The target is a bacterial NADH:ubiquinone oxidoreductase 30kDa subunit domain-containing protein.

Target sequence: MTINPQINIKEVTLDNVVEEIKNFYDENSWHYITVNATDLGGKLQIDWLFSKYKDKNIIQIFRIPEVNYDAKIPSIVGMIPSAWLSEWELADLFGLDVENAATGVFIAPDAPKAPLRKDGSWEK

Starting minibinder sequence: GLFYVYNYQKGKVFILLSIFKVEAEDPDDDNLYVIKLYYFDKDGDSTSKFYFSLSNDDDEVLDFAQELIDEAKEIVN

Predicted structure:
Amino acid sequence: MTINPQINIKEVTLDNVVEEIKNFYDENSWHYITVNATDLGGKLQIDWLFSKYKDKNIIQIFRIPEVNYDAKIPSIVGMIPSAWLSEWELADLFGLDVENAATGVFIAPDAPKAPLRKDGSWEK
Amino acid sequence: GLFYVYNYQKGKVFILLSIFKVEAEDPDDDNLYVIKLYYFDKDGDSTSKFYFSLSNDDDEVLDFAQELIDEAKEIVN
């Protein structure tokens, strides 16, 4: 059964989206869902989606209203490691240049990443 | 996390549906499912839609996703 959640949209830019999400994100309060692109007719709208753990009726979206296909898209994996899959999907589906996204390569979930071995984050 | 993926491709027709499940901390509460649906229309423009569902029954959400897939197939064919 679908719901109509309260959708809060904050408009951001390529230059400030990482900082805006960093200032917003608290892993105990917000769950990262995915990043999405919508084709508006030769340009893309990009949305990062979060749900509130204590109130699943609240969805927070950070939206870049308009980017060109040749734009370099910043990555939030440094603060939210689980974002890697959605960023990789975005790069593959739209051919977008997403920061540090692997191009045309499937990486197993257990593939070593240097930070994981040093701090164990890959085992989460 | 990613709960379900459906991918359909035939000729110019492309449909991708993904379901992200956000499990409730309290087992008595419903889970949030976020459904992302992509398809290319007949003109080659991409379409992207989100649906949000609260449920404690995975099969209920999968049945709804199948309805969305069926509707998308009618649109793109």
């Amino acid at each position: 059964m679908t719901i109509n959640p309260q959708i809060n949209i904050k408009e951001v830019t390529l230059d400030n989206v990482v900082e805006e999400i960093k200032n917003f994100y608290d892993e105990n309060s917000w769950h990262y869902i995915t990043v999405n692109a919508t084709d508006l007719g030769g340009k893309l709208q990009i949305d990062w989606l979060f749900s509130k753990y204590k109130d699943k009726n609240i969805i927070q979206i950070f939206r870049i209203p308009e980017v060109n296909y040749d734009a370099k898209i910043p990555s939030i994996v440094g603060m939210i490691p689980s974002a890697w899959l959605s960023e990789w999907e975005l790069a593959d589906l739209f051919g977008l240049d997403v920061e540090n996204a692997a191009t045309g390569v499937f990486i197993a979930p257990d593939a070593p990443k240097a930070p994981l071995r040093k701090d164990g984050s890959w085992e989460k | 996390g990613l709960f379900y993926v459906y991918n359909y491709q035939k000729g110019k027709v492309f449909i991708l549906l993904s379901i992200f499940k956000v499990e409730a901390e309290d087992p008595d509460d419903d889970n949030l499912y976020v459904i992302k649906l992509y398809y290319f229309d007949k003109d080659g423009d991409s379409t992207s839609k989100f649906y949000f569902s609260l449920s404690n029954d995975d099969d209920e959400v999968l049945d709804f996703a199948q309805e969305l897939i069926d509707e998308a197939k009618e649109i793109v064919n």

All structures and outcomes here are computed predictions of the interface and its quality, untested by experiment.

## Variant 1: positions 36, 50 and 53

Together, the binder swaps p.Lys36His, p.Phe50Ile and p.Ser53Asn rank worse than the starting design, which remains the reference. Originally, Lys36 in strand 3 forms a salt bridge with target Glu89. In strand 4, Phe50 lies against target Thr34, Asn36 and Leu49, and Ser53 hydrogen-bonds to the backbone of target Met1. The variant has no reliable modelled placement, so no single swap can be blamed.

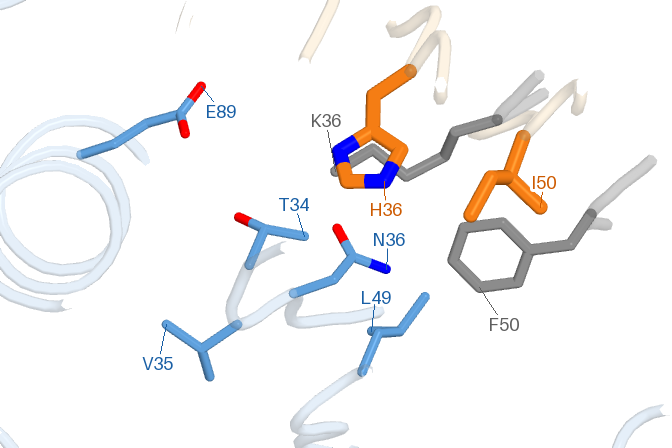
p.Lys36His and p.Phe50Ile near target Asn36, Leu49 and Glu89, with old side chains gray, new ones orange and target residues blue. These views use one predicted model apiece and draw its polar contacts as dashes; the text counts only contacts that most of the models share.

## Variant 2: positions 48, 52 and 54

Combining p.Ser48Ile, p.Phe52Ala and p.Leu54Gln in strand 4 is predicted to be harmful. In the reference, Ser48 only grazes the target, but Phe52 pairs its backbone with target Ile3 and nestles against Ile3, Pro5 and Ile59. Binder Leu54 meets target Ile3 and Lys56. The new contacts are too uncertain to describe, though lost hydrophobic packing is a plausible cause.

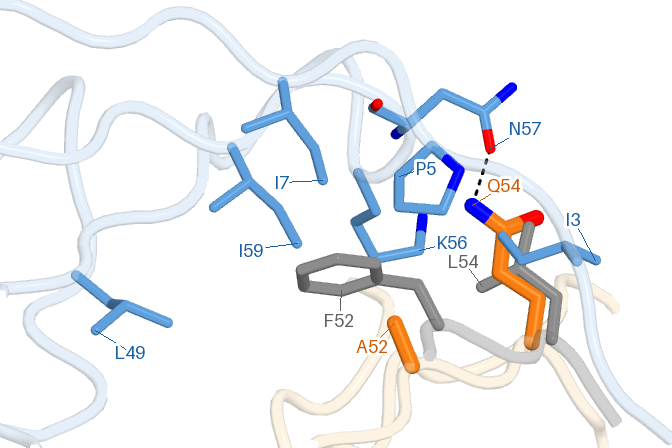
p.Phe52Ala and p.Leu54Gln with target Ile3, Pro5, Lys56 and Ile59.

## Variant 3: position 24

The swap p.Ala24Met ranks about level with the reference and is not kept. In this binder loop, alanine hardly reaches target Lys56, whereas methionine rests against it. An added contact need not improve a design.

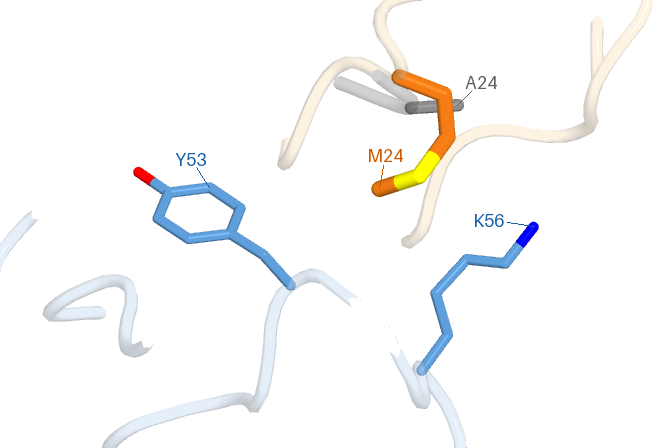
p.Ala24Met near target Tyr53 and Lys56, with the old binder overlaid on the new pose.

## Variant 4: position 20

With p.Phe20Trp, the binder is superior by the score and becomes the reference. Phe20 in strand 2 touches target Ile33 and Thr34; tryptophan covers Thr34 and the helical residues Leu85 and Ser86. Elsewhere, binder Leu2 and Val5 gain contact with target Phe106, and binder Glu25 hydrogen-bonds to target Tyr53, while binder Phe50 loses target Thr34. The larger ring may help seat the sheet across more of the target.

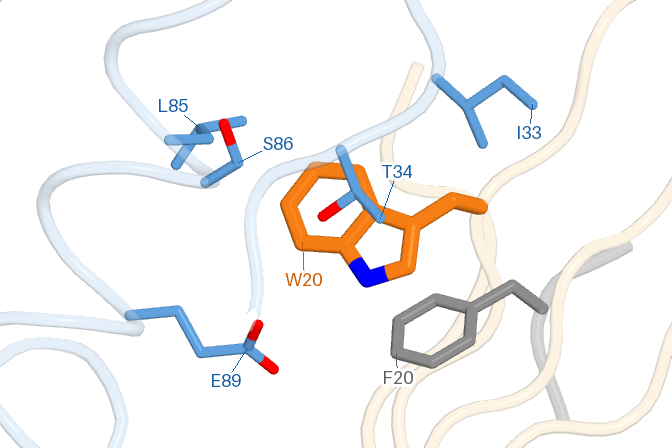
p.Phe20Trp among target Ile33, Thr34, Leu85 and Ser86.

## Variant 5: position 25

The loop swap p.Glu25Asp is predicted to be harmless, without improving on the reference. Both acids touch and hydrogen-bond to target Tyr53, so the shorter one apparently reaches far enough.

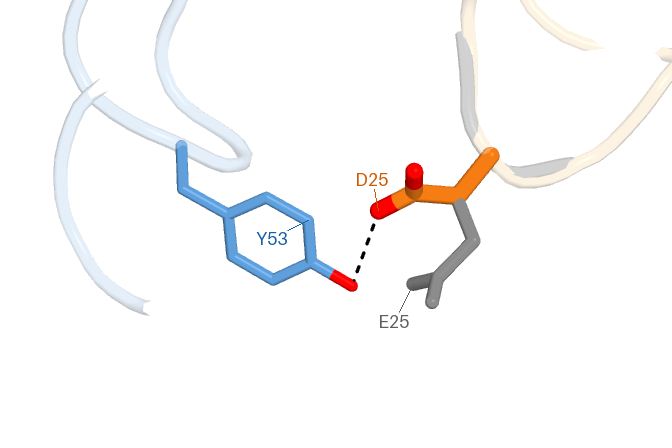
p.Glu25Asp beside target Tyr53.

## Variant 6: position 44

Introducing p.Gly44Met in strand 4 leaves the ranking essentially unchanged. Glycine has no consistent target partner, and methionine reaches target Trp122. That loop residue lies near the chain's end, where extra packing may be worth little. Glycine stays.

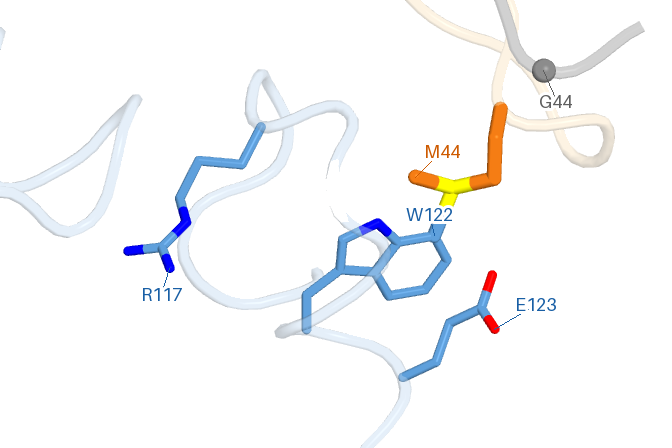
p.Gly44Met with target Arg117, Trp122 and Glu123.

## Variant 7: positions 14, 32 and 53

A binder carrying p.Phe14Tyr, p.Leu32Asp and p.Ser53Tyr is less likely to bind, by the model. In the reference, Phe14 in strand 2 contacts target Pro115 and Leu116, binder Leu32 meets target Lys56, and binder Ser53 bonds to the backbone of target Met1. Added polarity at 14 or 32 could disturb packing, but no trustworthy arrangement emerges to separate the effects.

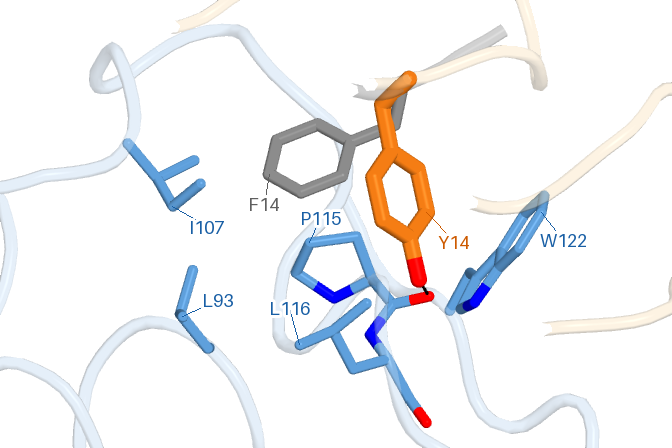
p.Phe14Tyr among target Leu93, Ile107, Pro115 and Leu116.

## Variant 8: position 9

By the score, p.Gln9Met is roughly equivalent to the reference, which stands. Glutamine in strand 1 touches target Ala111 and Pro112; methionine keeps Ala111 and exchanges Pro112 for Ile107. This looks like an even trade.

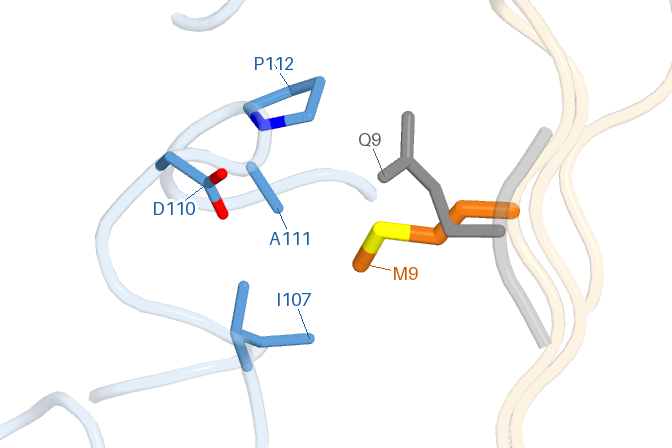
p.Gln9Met near target Ile107, Ala111 and Pro112.

## Variant 9: position 40

The strand 3 swap p.Phe40Met is predicted to be neutral and is not retained. Phenylalanine contacts target Pro115, Leu116 and Trp122, while methionine keeps only Trp122. The ring's broader coverage therefore seems dispensable.

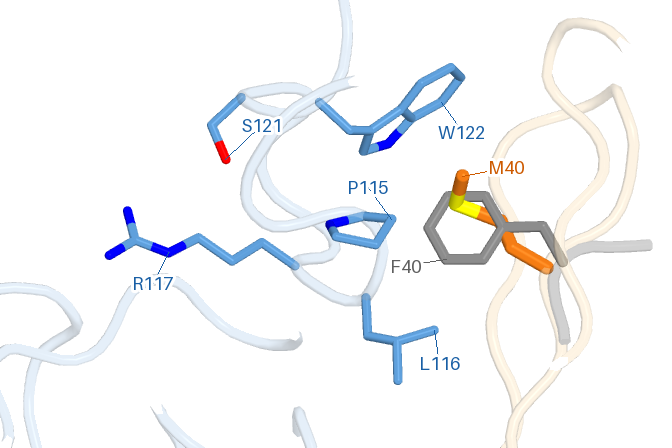
p.Phe40Met with target Pro115, Leu116 and Trp122.

## Variant 10: position 16

The swap p.Leu16His ranks far better and joins Trp20 in the reference. Leucine in strand 2 lies against target Leu93 and Phe106. Histidine retains Leu93 and both touches and hydrogen-bonds to target Glu89, although binder Gln9 loses target Ala111. The imidazole ring probably suits this mixed helical surface by offering a flat face to the leucine and a polar partner to the acid.

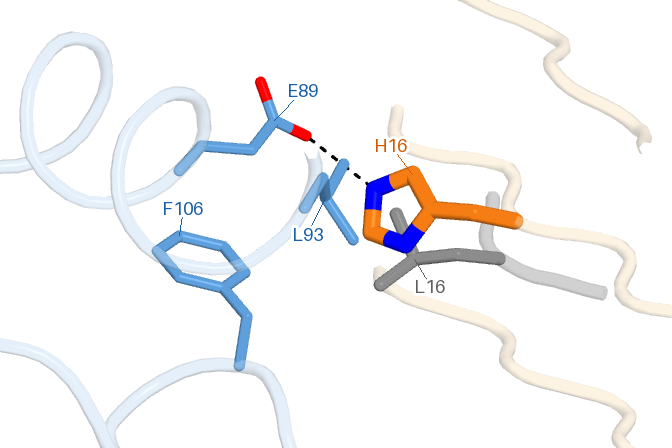
p.Leu16His facing target Glu89, Leu93 and Phe106.

## Variant 11: position 24

With p.Ala24Glu, the design is about as likely to bind, by the model, so alanine stays. Glutamate turns a marginal contact with target Lys56 into packing and a salt bridge, while binder Glu25 stops resting on target Tyr53. As with methionine, reaching the lysine from this loop seems to add little.

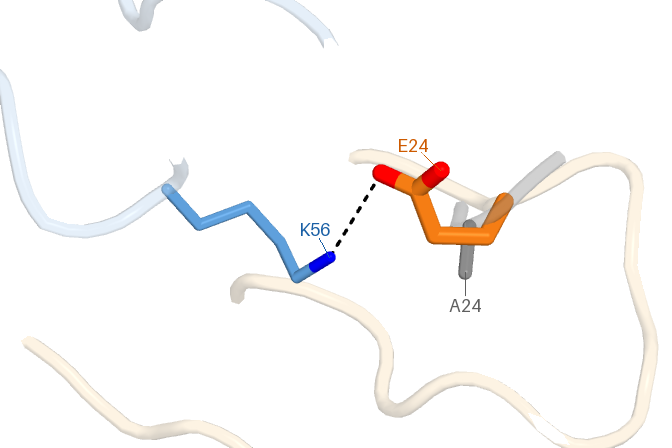
p.Ala24Glu beside target Lys56.

## Variant 12: position 18

Making p.Ser18Glu in strand 2 gives a design inferior by the score. Serine hydrogen-bonds to target Glu89, whereas glutamate puts a second negative charge beside it, making repulsion a likely cause. Binder Val5 and Asn7 also lose target Phe106, and binder Phe14 loses target Leu93. New contacts from binder Trp20 and Lys36 evidently do not compensate.

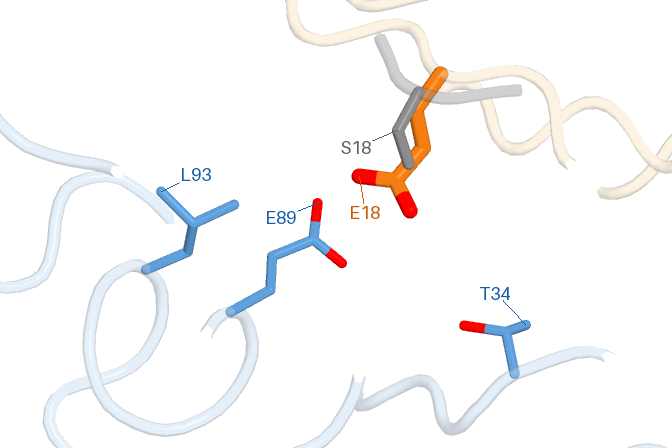
p.Ser18Glu near target Thr34, Glu89 and Leu93.

## Variant 13: position 25

Now tested alongside binder His16, p.Glu25Asp again ranks about the same. Packing and hydrogen bonding with target Tyr53 survive the shortening, and the reference keeps glutamate.

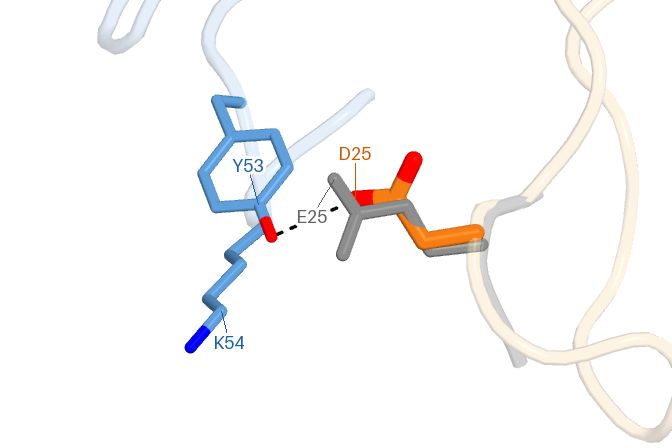
p.Glu25Asp with target Tyr53 and Lys54.

## Variant 14: position 16

The swap p.His16Arg is predicted to be harmful. Arginine still touches target Glu89 and Leu93, and replaces histidine's hydrogen bond with a salt bridge. However, binder Val5 loses target Phe106, and binder Phe14 loses target Ile107. Since histidine outranks both leucine and arginine, this site may need a compact polar partner that leaves neighboring packing intact.

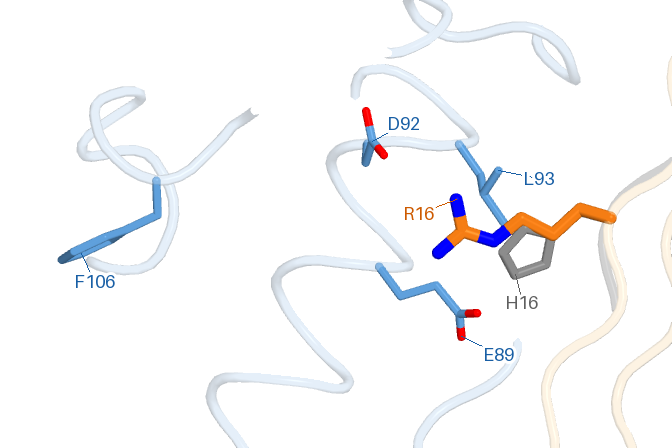
p.His16Arg among target Glu89, Asp92, Leu93 and Phe106.

## Variant 15: position 50

The ranking hardly moves with p.Phe50Tyr, so the reference is unchanged. Tyrosine preserves the ring's contacts with target Asn36 and Leu49 and adds hydrogen bonds to Asn36 and Asp47. Binder Lys12 also gains a salt bridge to target Glu123. The new bonds may only repay the cost of taking polar groups out of water.

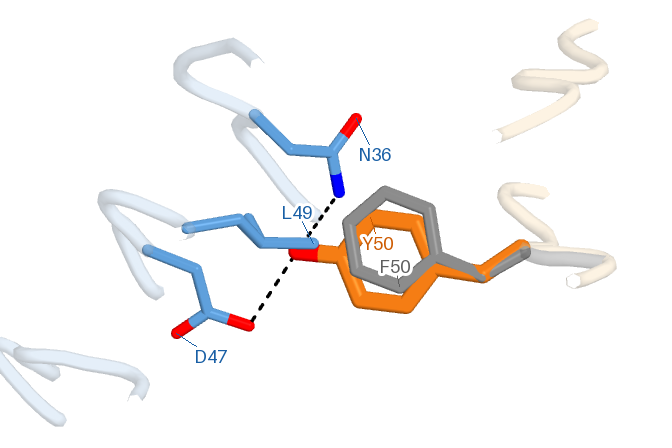
p.Phe50Tyr with target Asn36, Asp47 and Leu49.

## Variant 16: position 32

The strand 3 swap p.Leu32Val ranks worse. Both side chains touch target Lys56, so the local contacts do not explain the result. Farther away, binder His16 gains target Phe106 while binder Phe14 loses target Ile107, which may reflect a shift in how the sheet sits.

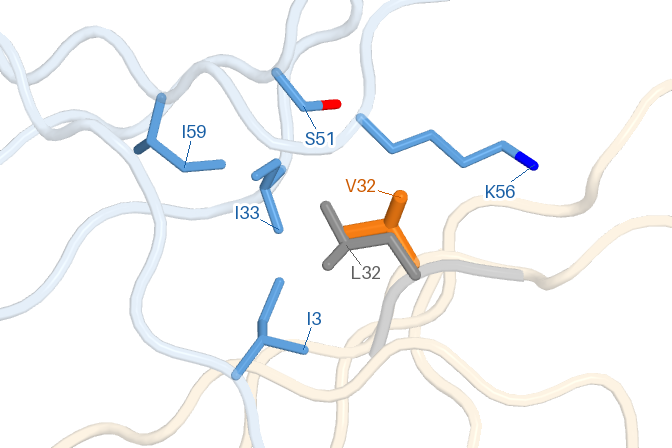
p.Leu32Val near target Ile3, Ile33, Lys56 and Ile59.

## Variant 17: positions 40, 50 and 53

The combination of p.Phe40Arg, p.Phe50Met and p.Ser53Tyr is far superior by the score, and all three enter the reference. Binder Phe40, which by this stage touches target Lys118, gives way to an arginine lying against target Trp122. Binder Met50 preserves contact with target Asn36 and Leu49. Binder Tyr53 trades serine's hydrogen bond for packing against target Met1 and Thr2.

Arginine often pairs well with aromatic rings, methionine is flexible, and tyrosine offers a broad surface. Any could contribute, but none is tested alone. Tyr53 also appears in the lower-ranked variant 7, so a group's outcome is no verdict on each member.

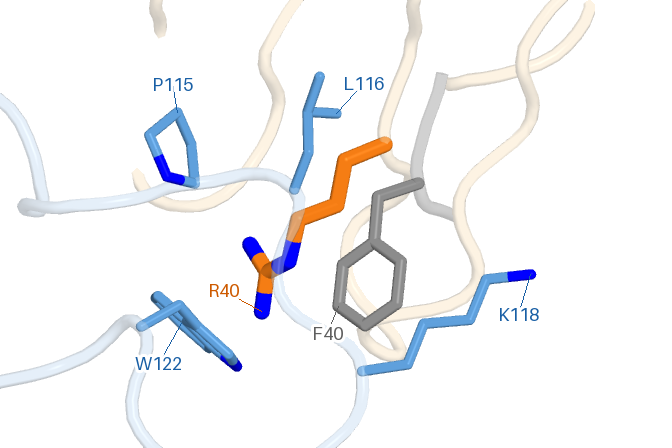
p.Phe40Arg with target Pro115, Leu116, Lys118 and Trp122.

## Variant 18: positions 12, 18 and 54

With p.Lys12Met, p.Ser18Asp and p.Leu54Lys, the design is less likely to bind, by the model. Met12, in a binder loop, keeps target Trp122 but loses the salt bridge to Glu123. Binder Asp18 replaces a hydrogen bond to target Glu89 with a nearby like charge. Binder Lys54 retains backbone pairing with target Met1 and contact with Ile3, but loses Lys56. Binder Arg40 gains target Pro115. Repulsion at 18 would echo variant 12, though any of the swaps could contribute.

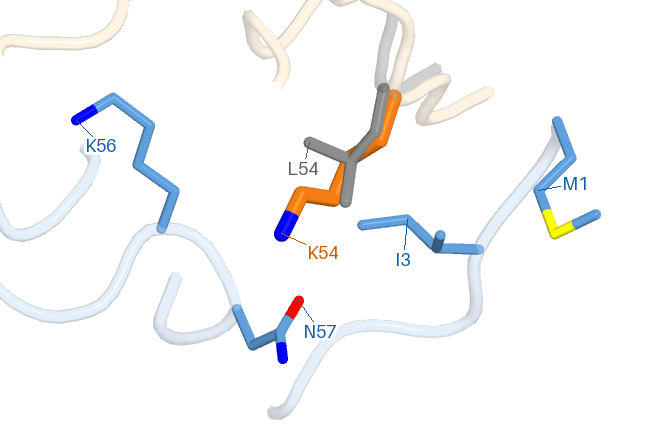
p.Leu54Lys near target Met1, Ile3 and Lys56.

## The resulting design

The best design overall is variant 17, which ranks far better than the start and has a confidently predicted interface. It carries p.Leu16His, p.Phe20Trp, p.Phe40Arg, p.Phe50Met and p.Ser53Tyr.

Final sequence: GLFYVYNYQKGKVFIHLSIWKVEAEDPDDDNLYVIKLYYRDKDGDSTSKMYFYLSNDDDEVLDFAQELIDEAKEIVN

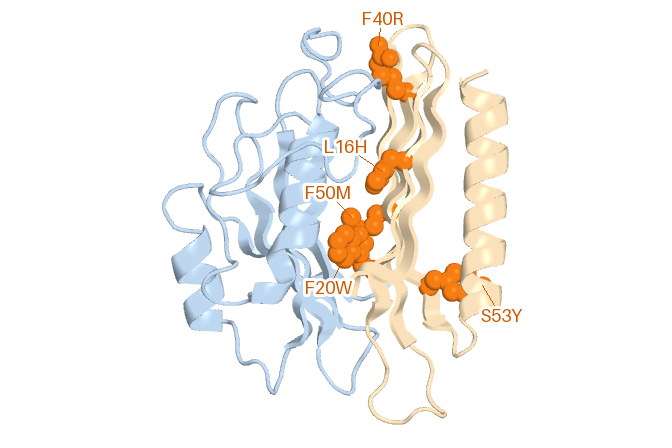
The whole final complex, with the target pale blue, the binder pale orange and side chains that differ from the start as orange spheres.

## What the predictions favor

The predictions favor a binder sheet that surrounds target Glu89 with complementary partners: histidine at 16, serine at 18 and lysine at 36. Nearby, they favor tryptophan at 20, reaching target Leu85 and Ser86. Single swaps support the choices at 16, 18 and 20; the case for Lys36 rests mainly on its contacts.

Hydrophobic packing flanks this polar center. Binder Phe14 and Tyr38 cover target Leu93 and Leu116, while binder Phe52 and Leu54 pack against the target's N-terminal segment and pair with its backbone. Binder Arg40, Met50 and Tyr53 are favored as a set. The swaps tried at 9, 24, 25 and 44 make little difference.

The predictions argue against an acid at binder position 18, arginine at 16 and valine at 32. Less certainly, because the evidence comes from combined swaps, they discourage shrinking Phe52 or making positions 14, 32 and 54 more polar.